The target was a haloacid dehalogenase from Phycisphaerae, possibly a single domain of the enzyme.

Target sequence: MLICFDLGEVLVRVQPNWSVALNLQVTEGDWSDLERAHQTGLIDREDFLVGMSRRLEVPVEAVAAAHDGWILGEMKGAVSLLAELQAAGHLTACLSNTCDCHWRVMKKWPIFRHLNHVYASHLLGAFKPEPSIYRAFSADIGIADDEIVFFDDRLLNVEAAASLGWQAIHLPVGADPVPRIRQALGASGLI

Starting nanobody, numbered sequentially rather than by an antibody scheme: QVQLQESGGGLVQAGGSLRVSCAASGRSLRVYTVAWFRQAPGKEREFLAAMSVRGTTKYGDSVRGRFTISRDYAKNSVDLQLDGLRPEDTAVYYCAADLSLDITTDPEEYDYWGQGTQVTVSS

A model of the two together, with the target as the first chain:
């Protein structure tokens, strides 16, 4: 089987809101278009940071530090989970809605060494829950849809994957995801 | 992990042409920026060419107009066509890959490297 994971709130710890580090009030930011453009690879890191700096009226370095600080680290037990799945003969992958700013940091983490395949919205030019990102994933790996187990914290992403024939499992934010992943895989006889 | 293997090096006369190839296994190169570097004995690695995930290209000043980078998704490979070769092009040619949208010319930004292929240009 291929065991595919979201990153944020599944294998990676994240903050709810990165703008807090800039001492900004929580507002519906007019910058969502810039984040979406960066997350689909339409603009690079430098253009994103400059654009955000201008829009928020803060130095580029402050935007970079706050935005990079949204990612807190690897989820507890994620590395050992991935190593166990590989030892059991499974392929492991990620499929994440993310951006170059966060990818530059995360790609150096141990969990990336334990993933057989790594895919992201900014590299594929598509975004979950759009069907095209899931189709690009399965086509590039060369794996059947019914051979894919998928974990994501966002229900819409899970529902989209399931509609394409993936075995998609919703991990609501709250409880530690790694034990819940082990429980689901154990119930399926995969571990 | 992506594993890279170069091939196509050899001996060629000045003014000649050669095609070096970088084949990948373990992961698809579709999500990597791929670059070619070279290193002559006693010299630092020199950036030659790169192709981004989106197909944009960048060339080093010393090879612009002589070298052409191309990608073959079906073969999971990235090639460098070397034209108008000179004795000073003699070096080990390395393929490198980076999980990034942007092209960088800094070899320290590339985490994955092949073993290299020798290109020797005789006068």
């Amino acid at each position: 089987m291929l065991i595919c994971f979201d990153l944020g709130e599944v294998l990676v710890r994240v903050q709810p809101n990165w703008s807090v580090a800039l001492n900004l009030q929580v507002t519906e930011g007019d910058w969502s278009d810039l984040e979406r453009a960066h997350q689909t690879g339409l603009i690079d890191r430098e253009d994103f940071l400059v654009g955000m700096s201008r829009r928020l009226e803060v130095p580029v370095e402050a935007v970079a530090a706050a935005h990079d600080g949204w990612i807190l680290g690897e989820m507890k037990g994620a590395v050992s989970l991935l190593a166990e799945l590989q030892a059991a003969g499974h392929l492991t992958a990620c499929l994440s809605n993310t951006c170059d700013c966060h990818w530059r940091v995360m790609k150096k983490w141990p969990i990336f060494r334990h993933l057989n395949h790594v895919y992201a919205s900014h590299l594929l030019g598509a975004f979950k829950p759009e069907p095209s990102i899931y189709r690009a994933f399965s086509a590039d790996i060369g794996i059947a849809d019914d051979e894919i187990v998928f974990f994501d914290d966002r229900l819409l992403n899970v529902e989209a994957a399931a509609s394409l024939g993936w075995q998609a499992i919703h991990l609501p934010v709250g409880a530690d995801p790694v034990p819940r992943i082990r429980q689901a895989l154990g119930a399926s006889g995969l571990i | 992990q992506v594993q890279l293997q170069e091939s196509g090096g050899g001996l060629v006369q000045a003014g000649g042409s050669l095609r070096v190839s970088c084949a990948a296994s373990g992961r698809s190169l579709r999500v990597y920026t791929v670059a070619w570097f070279r290193q002559a004995p006693g010299k630092e690695r020199e950036f030659l060419a790169a192709m981004s995930v989106r197909g944009t290209t960048k060339y080093g000043d010393s090879v612009r107009g002589r070298f052409t980078i191309s990608r073959d998704y079906a073969k999971n490979s990235v090639d460098l066509q070397l034209d108008g070769l000179r004795p000073e092009d003699t070096a080990v040619y390395y393929c490198a890959a980076d999980l990034s949208l942007d092209i960088t010319t800094d070899p320290e930004e590339y985490d994955y490297w092949g073993q290299g292929t020798q290109v020797t240009v005789s006068s």

All structures and binding outcomes here were predicted, and none was checked by experiment.

## Design 1: position 100

The first replacement was S to V at position 100, in the binder's CDR3, where the serine only grazed the target's D100, K107 and L123. Computationally, this binder bound comparably to the template, the best design so far, which was still the starting sequence.

The valine packed against the target's R104 and K107, and binder D111 gained a salt bridge to K107, but binder L99 lost its backbone hydrogen bond to that lysine. These changes may have offset each other. The serine stayed.

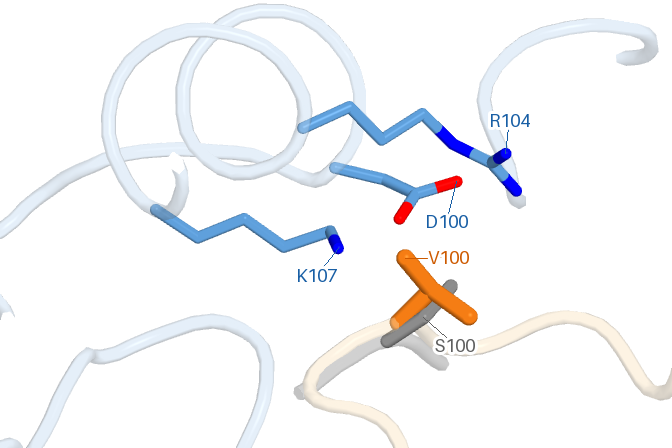
S to V at position 100 beside target D100, R104 and K107, with the old side chain gray, the new one orange and the target's residues blue. Dashes in these pictures mark polar contacts in a single prediction; the description keeps to bonds found in a majority of the models.

## Design 2: position 28

In CDR1, the replacement was S to T at position 28. The serine formed a hydrogen bond with the target's D140. Predicted binding decreased.

The design had no reliable pose, so there were no contacts to explain the loss. Threonine retains a hydroxyl, but its branch close to the backbone may have suited the loop poorly. It was dropped.

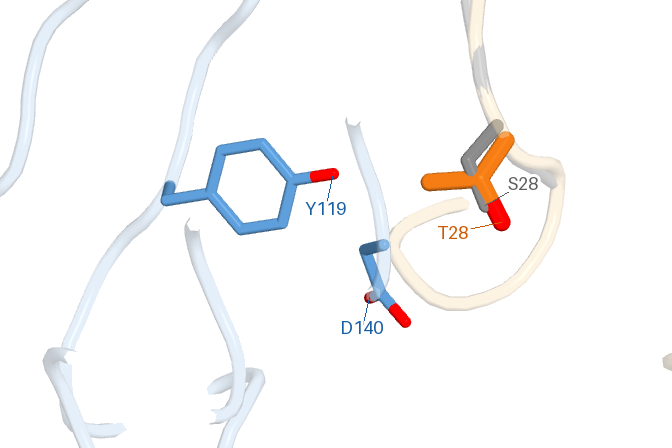
S to T at position 28, with target Y119 and D140.

## Design 3: position 31

This design changed V to M at position 31, a CDR1 residue that rested on the target's Y119 and L123. In the model, it seemed to bind about as strongly as the template.

Methionine held both contacts and also reached target L124. This hydrophobic patch apparently accommodated a longer, flexible chain without rewarding it, and the valine remained.

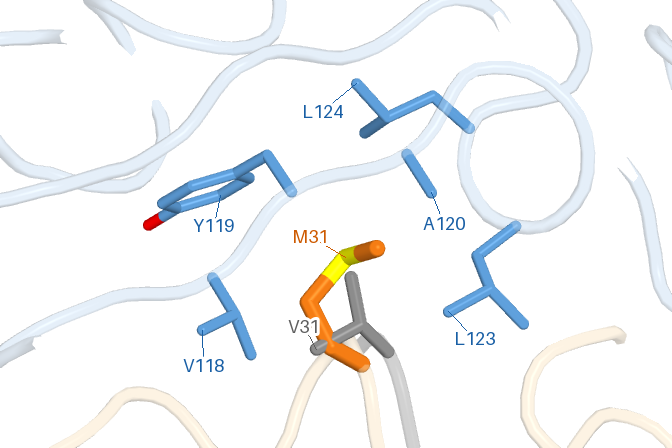
V to M at position 31, with target Y119, L123 and L124.

## Design 4: position 31

The same valine, packed against target Y119 and L123, was next changed from V to L. The prediction pointed to probably looser binding than the template's.

No trustworthy pose emerged, leaving the cause uncertain. Since methionine was tolerated, size alone was an unlikely explanation, and leucine's forked end may have fitted less easily. The template was unchanged.

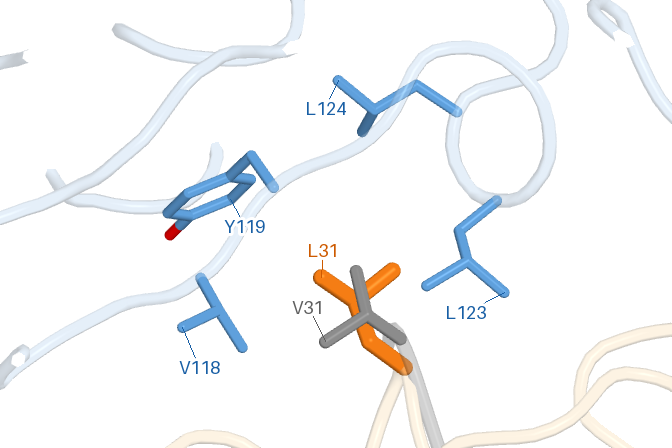
V to L at position 31, with target V118, Y119, L123 and L124.

## Design 5: position 54

In CDR2, the replacement was R to H at position 54. The arginine made hydrogen bonds to the target backbone at T40 and H122. Its predicted effect on binding was strongly favorable.

Histidine kept the H122 bond and gave up the one to T40, while binder L101 gained packing against target D44 and D100. The compact ring may have let the neighboring CDR3 settle closer to the target. This design became the template.

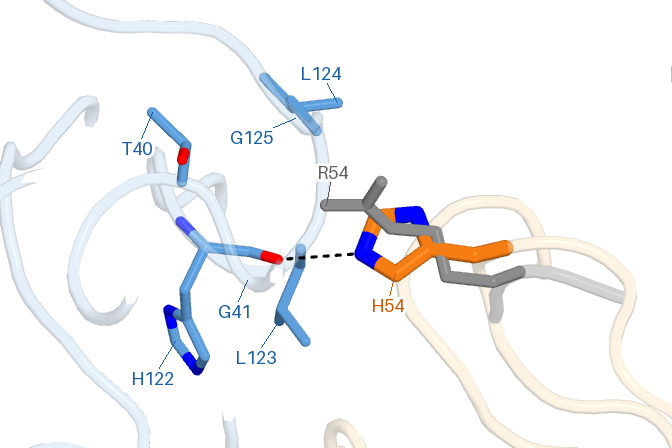
R to H at position 54, with target T40, G41, H122 and L123.

## Design 6: position 30

This design changed R to G at position 30 in CDR1, where the arginine lay against the target's D140. Modelled recognition of the target was far poorer than with the template.

The complex could not be placed with confidence. Glycine removed both the side chain and its positive charge beside an acidic residue, and may also have loosened the loop. The arginine was retained.

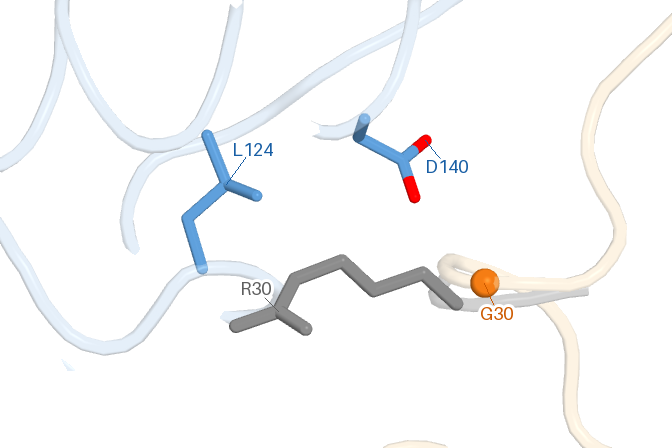
R to G at position 30, with target L124 and D140.

## Design 7: position 101

The replacement was L to M at position 101 in CDR3. The leucine packed on the target's G41, D44 and D100. Computationally, the resulting binder compared favorably with the template.

Methionine preserved all three contacts and added target H122, the residue whose backbone was already held by binder H54. Its longer, unbranched chain probably followed this surface more closely. It was carried forward alongside H54.

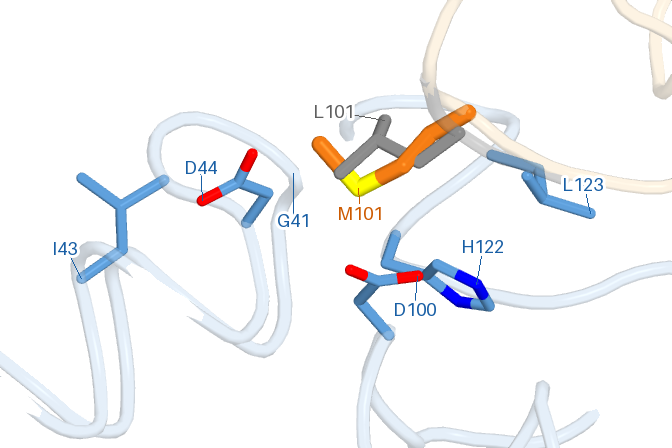
L to M at position 101, with target G41, D44, D100 and H122.

## Design 8: position 28

Back in CDR1, this design changed S to R at position 28, replacing the serine that hydrogen bonded to target D140. Predicted binding increased.

The arginine packed against D140, formed a salt bridge with it and donated a hydrogen bond to its backbone. Binder R30 also gained a hydrogen bond to the backbone of target L123. A long, positive side chain probably engaged the aspartate more fully than the short serine or threonine could. R28 joined H54 and M101 in the template.

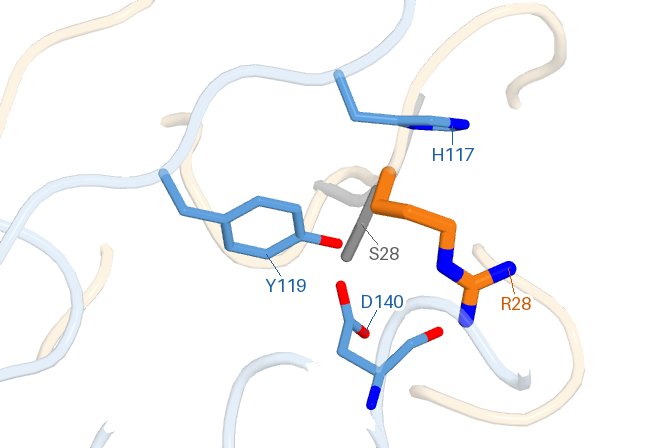
S to R at position 28, with target H117, Y119 and D140.

## Design 9: position 102

The replacement was D to H at position 102 in CDR3. The aspartate made a salt bridge with target R104 but sat near the like charges of target D44 and D100. This design appeared, by prediction, to bind about as strongly as the template.

Histidine packed against both target aspartates and hydrogen bonded to D100, but the salt bridge was gone. Relief of repulsion may have been balanced by lost attraction. The replacement was not adopted.

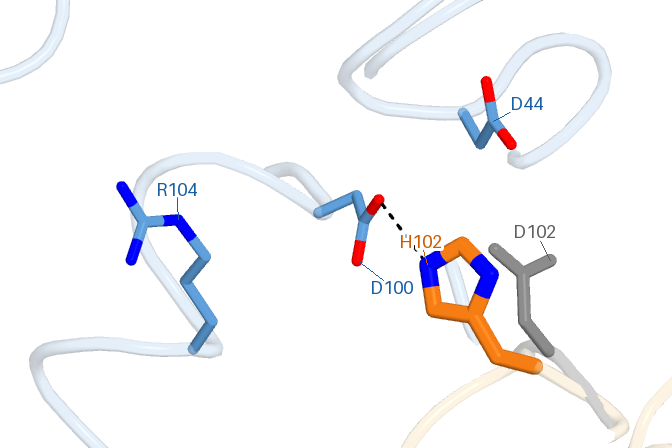
D to H at position 102, with target D44, D100 and R104.

## Design 10: position 102

Here D to K at position 102 reversed the charge of the residue lying between the target's acidic D44 and D100 and its basic R104. Computed binding was probably indistinguishable from the template's.

The lysine only brushed the two aspartates and formed no salt bridge. With both signs of charge nearby, this spot seemed to offer neither a clear advantage. The template stood.

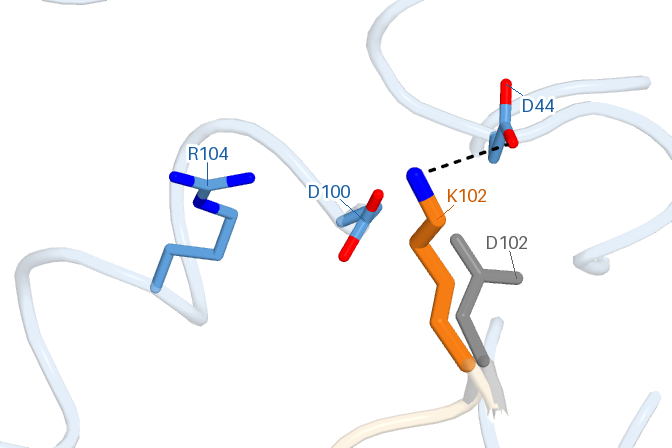
D to K at position 102, with target D44, D100 and R104.

## Design 11: position 100

This design changed S to T at position 100, where the serine had only slight contact with target D100, K107 and L123. The predicted effect on binding was neutral.

Threonine skimmed the same three residues, so its extra methyl group apparently found nothing useful to pack against. Serine was kept.

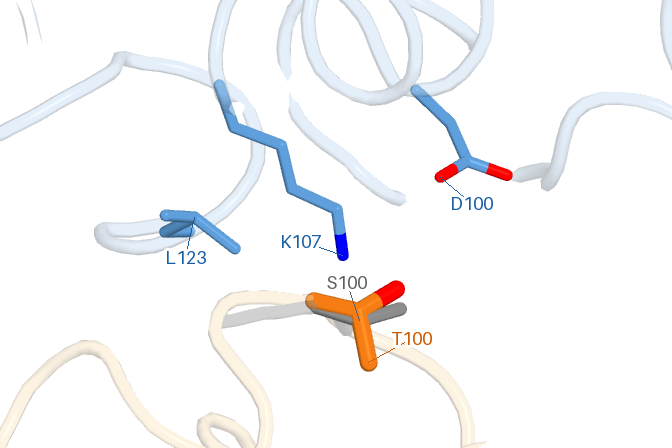
S to T at position 100, with target D100, K107 and L123.

## Design 12: position 102

The replacement D to A at position 102 removed the carboxylate that paired with target R104 and lay close to target D44 and D100. Modelled recognition matched that of the template.

Alanine made only a glancing contact with R104. That so small a residue could stand in suggested that the aspartate's net contribution was minor. The template did not change.

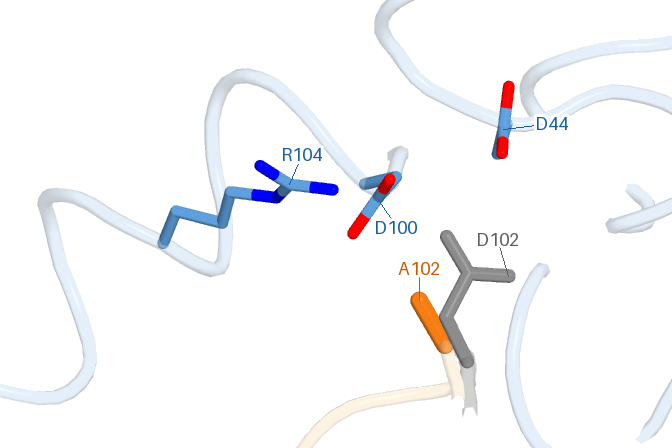
D to A at position 102, with target D44, D100 and R104.

## Design 13: position 99

In CDR3, the replacement was L to Y at position 99. The leucine packed against the target's W103, K107 and V118, and its backbone hydrogen bonded to K107. Computationally, this binder fared far worse than the template.

Tyrosine touched the same three residues but lacked the backbone bond. Elsewhere, binder R28 gained packing on target Y119 and binder D111 a salt bridge to K107. These changes did not readily account for so large a loss, since design 1 shed the same bond without harm. The rigid, polar-tipped ring may have fitted badly in a largely hydrophobic site. Leucine stayed.

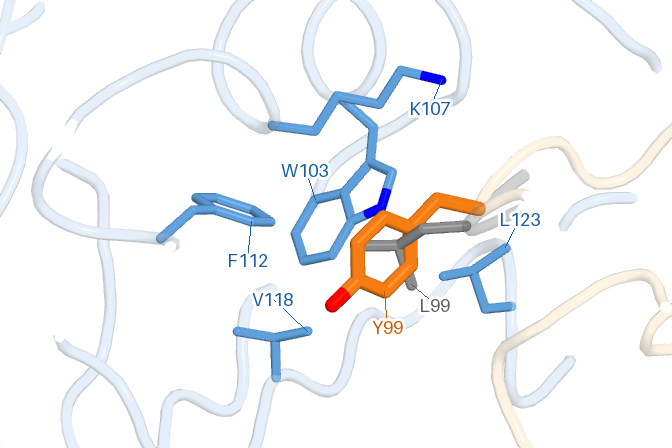
L to Y at position 99, with target W103, K107, F112 and V118.

## Design 14: position 100

This design changed S to E at position 100, at the serine that lightly touched target D100, K107 and L123. No change in binding was predicted.

Glutamate formed salt bridges with target R104 and K107 and packed on the latter, but came close to the target's negative D100. The backbone hydrogen bond of binder L99 also switched from K107 to W103. Repulsion and the cost of shedding water may have cancelled the new attractions, and the replacement was left out.

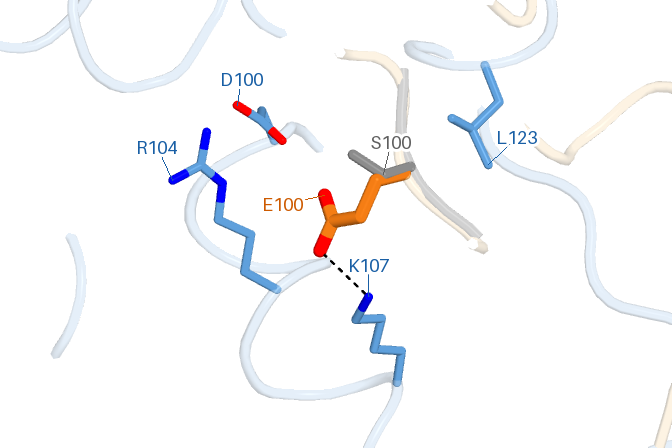
S to E at position 100, with target D100, R104, K107 and L123.

## Design 15: position 102

The replacement D to N at position 102 neutralized the aspartate that bridged to target R104 beside target D44 and D100. In the model, it seemed to bind about as well as the template.

Asparagine traded the salt bridge for a hydrogen bond to D100, and binder L99 gained a backbone bond to target W103. As with histidine, lysine and alanine, losing attraction and repulsion together probably left little net effect. Aspartate remained.

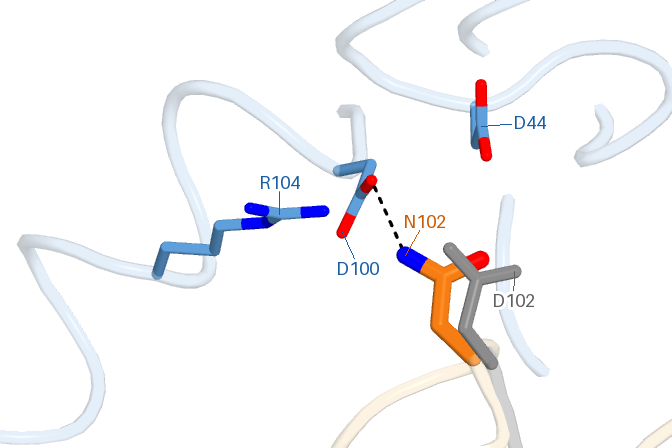
D to N at position 102, with target D44, D100 and R104.

## Design 16: position 30

This design changed R to W at position 30 in CDR1. In the template, the arginine packed on target L124 and D140 and hydrogen bonded to the backbone of target L123. The prediction indicated much looser binding.

Tryptophan still packed on L124 and D140 and added target A136, but lost the L123 bond. New contacts from binder Q1 to target R113 and from binder L99 to target W103 did not compensate. Taken with the glycine result, this suggested that the site needed arginine's charge or hydrogen bonding, which bulk could not replace. The replacement was discarded.

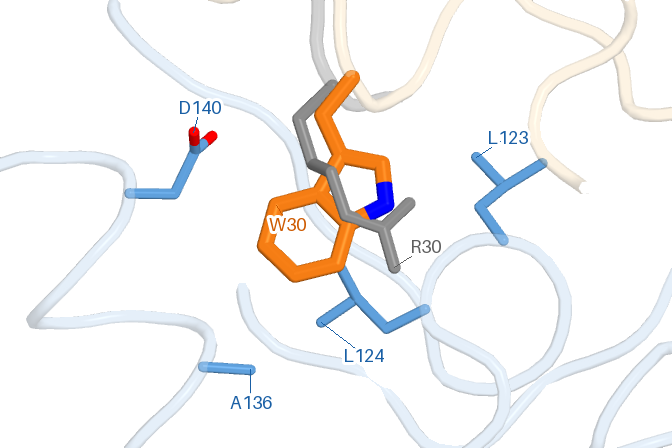
R to W at position 30, with target L123, L124, A136 and D140.

## What the predictions favored

The best design overall was design 8, which combined R to H at position 54, L to M at position 101 and S to R at position 28. Its interface was modelled with confidence, and it was predicted to bind far better than the starting nanobody.

Final sequence: QVQLQESGGGLVQAGGSLRVSCAASGRRLRVYTVAWFRQAPGKEREFLAAMSVHGTTKYGDSVRGRFTISRDYAKNSVDLQLDGLRPEDTAVYYCAADLSMDITTDPEEYDYWGQGTQVTVSS

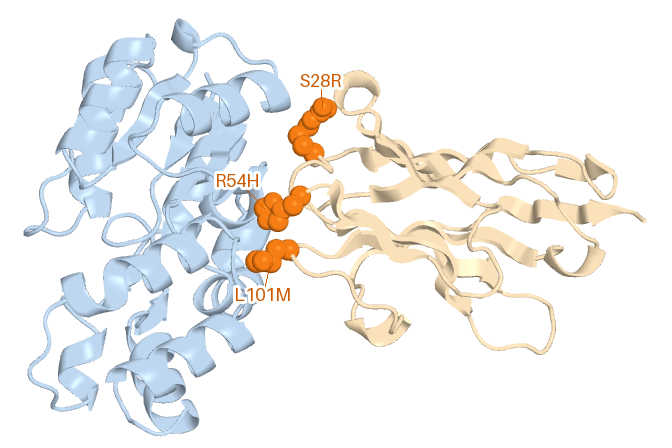
The whole final complex, with the target pale blue, the binder pale orange and the side chains that differ from the start as orange spheres.

In CDR1, the predictions favored long, positive side chains around the target's D140, with arginine at both 28 and 30. Binder V31 covered target Y119 and L123, where methionine served equally well. Around target H122, they favored a compact hydrogen-bonding histidine at 54 and a flexible methionine at 101. At 99 they preferred aliphatic leucine against target W103, K107 and V118.

Three other binder residues contributed contacts but were never varied. R27 hydrogen bonded to the target backbone at F112, L115 and N116, V53 packed on target L123, and D98 formed a salt bridge with target K107.

The predictions argued most strongly against glycine or tryptophan at 30 and tyrosine at 99, and also against threonine at 28 and leucine at 31. Binder positions 100 and 102 faced mixed charges and tolerated every replacement tried, but even new salt bridges or hydrogen bonds there brought no predicted gain.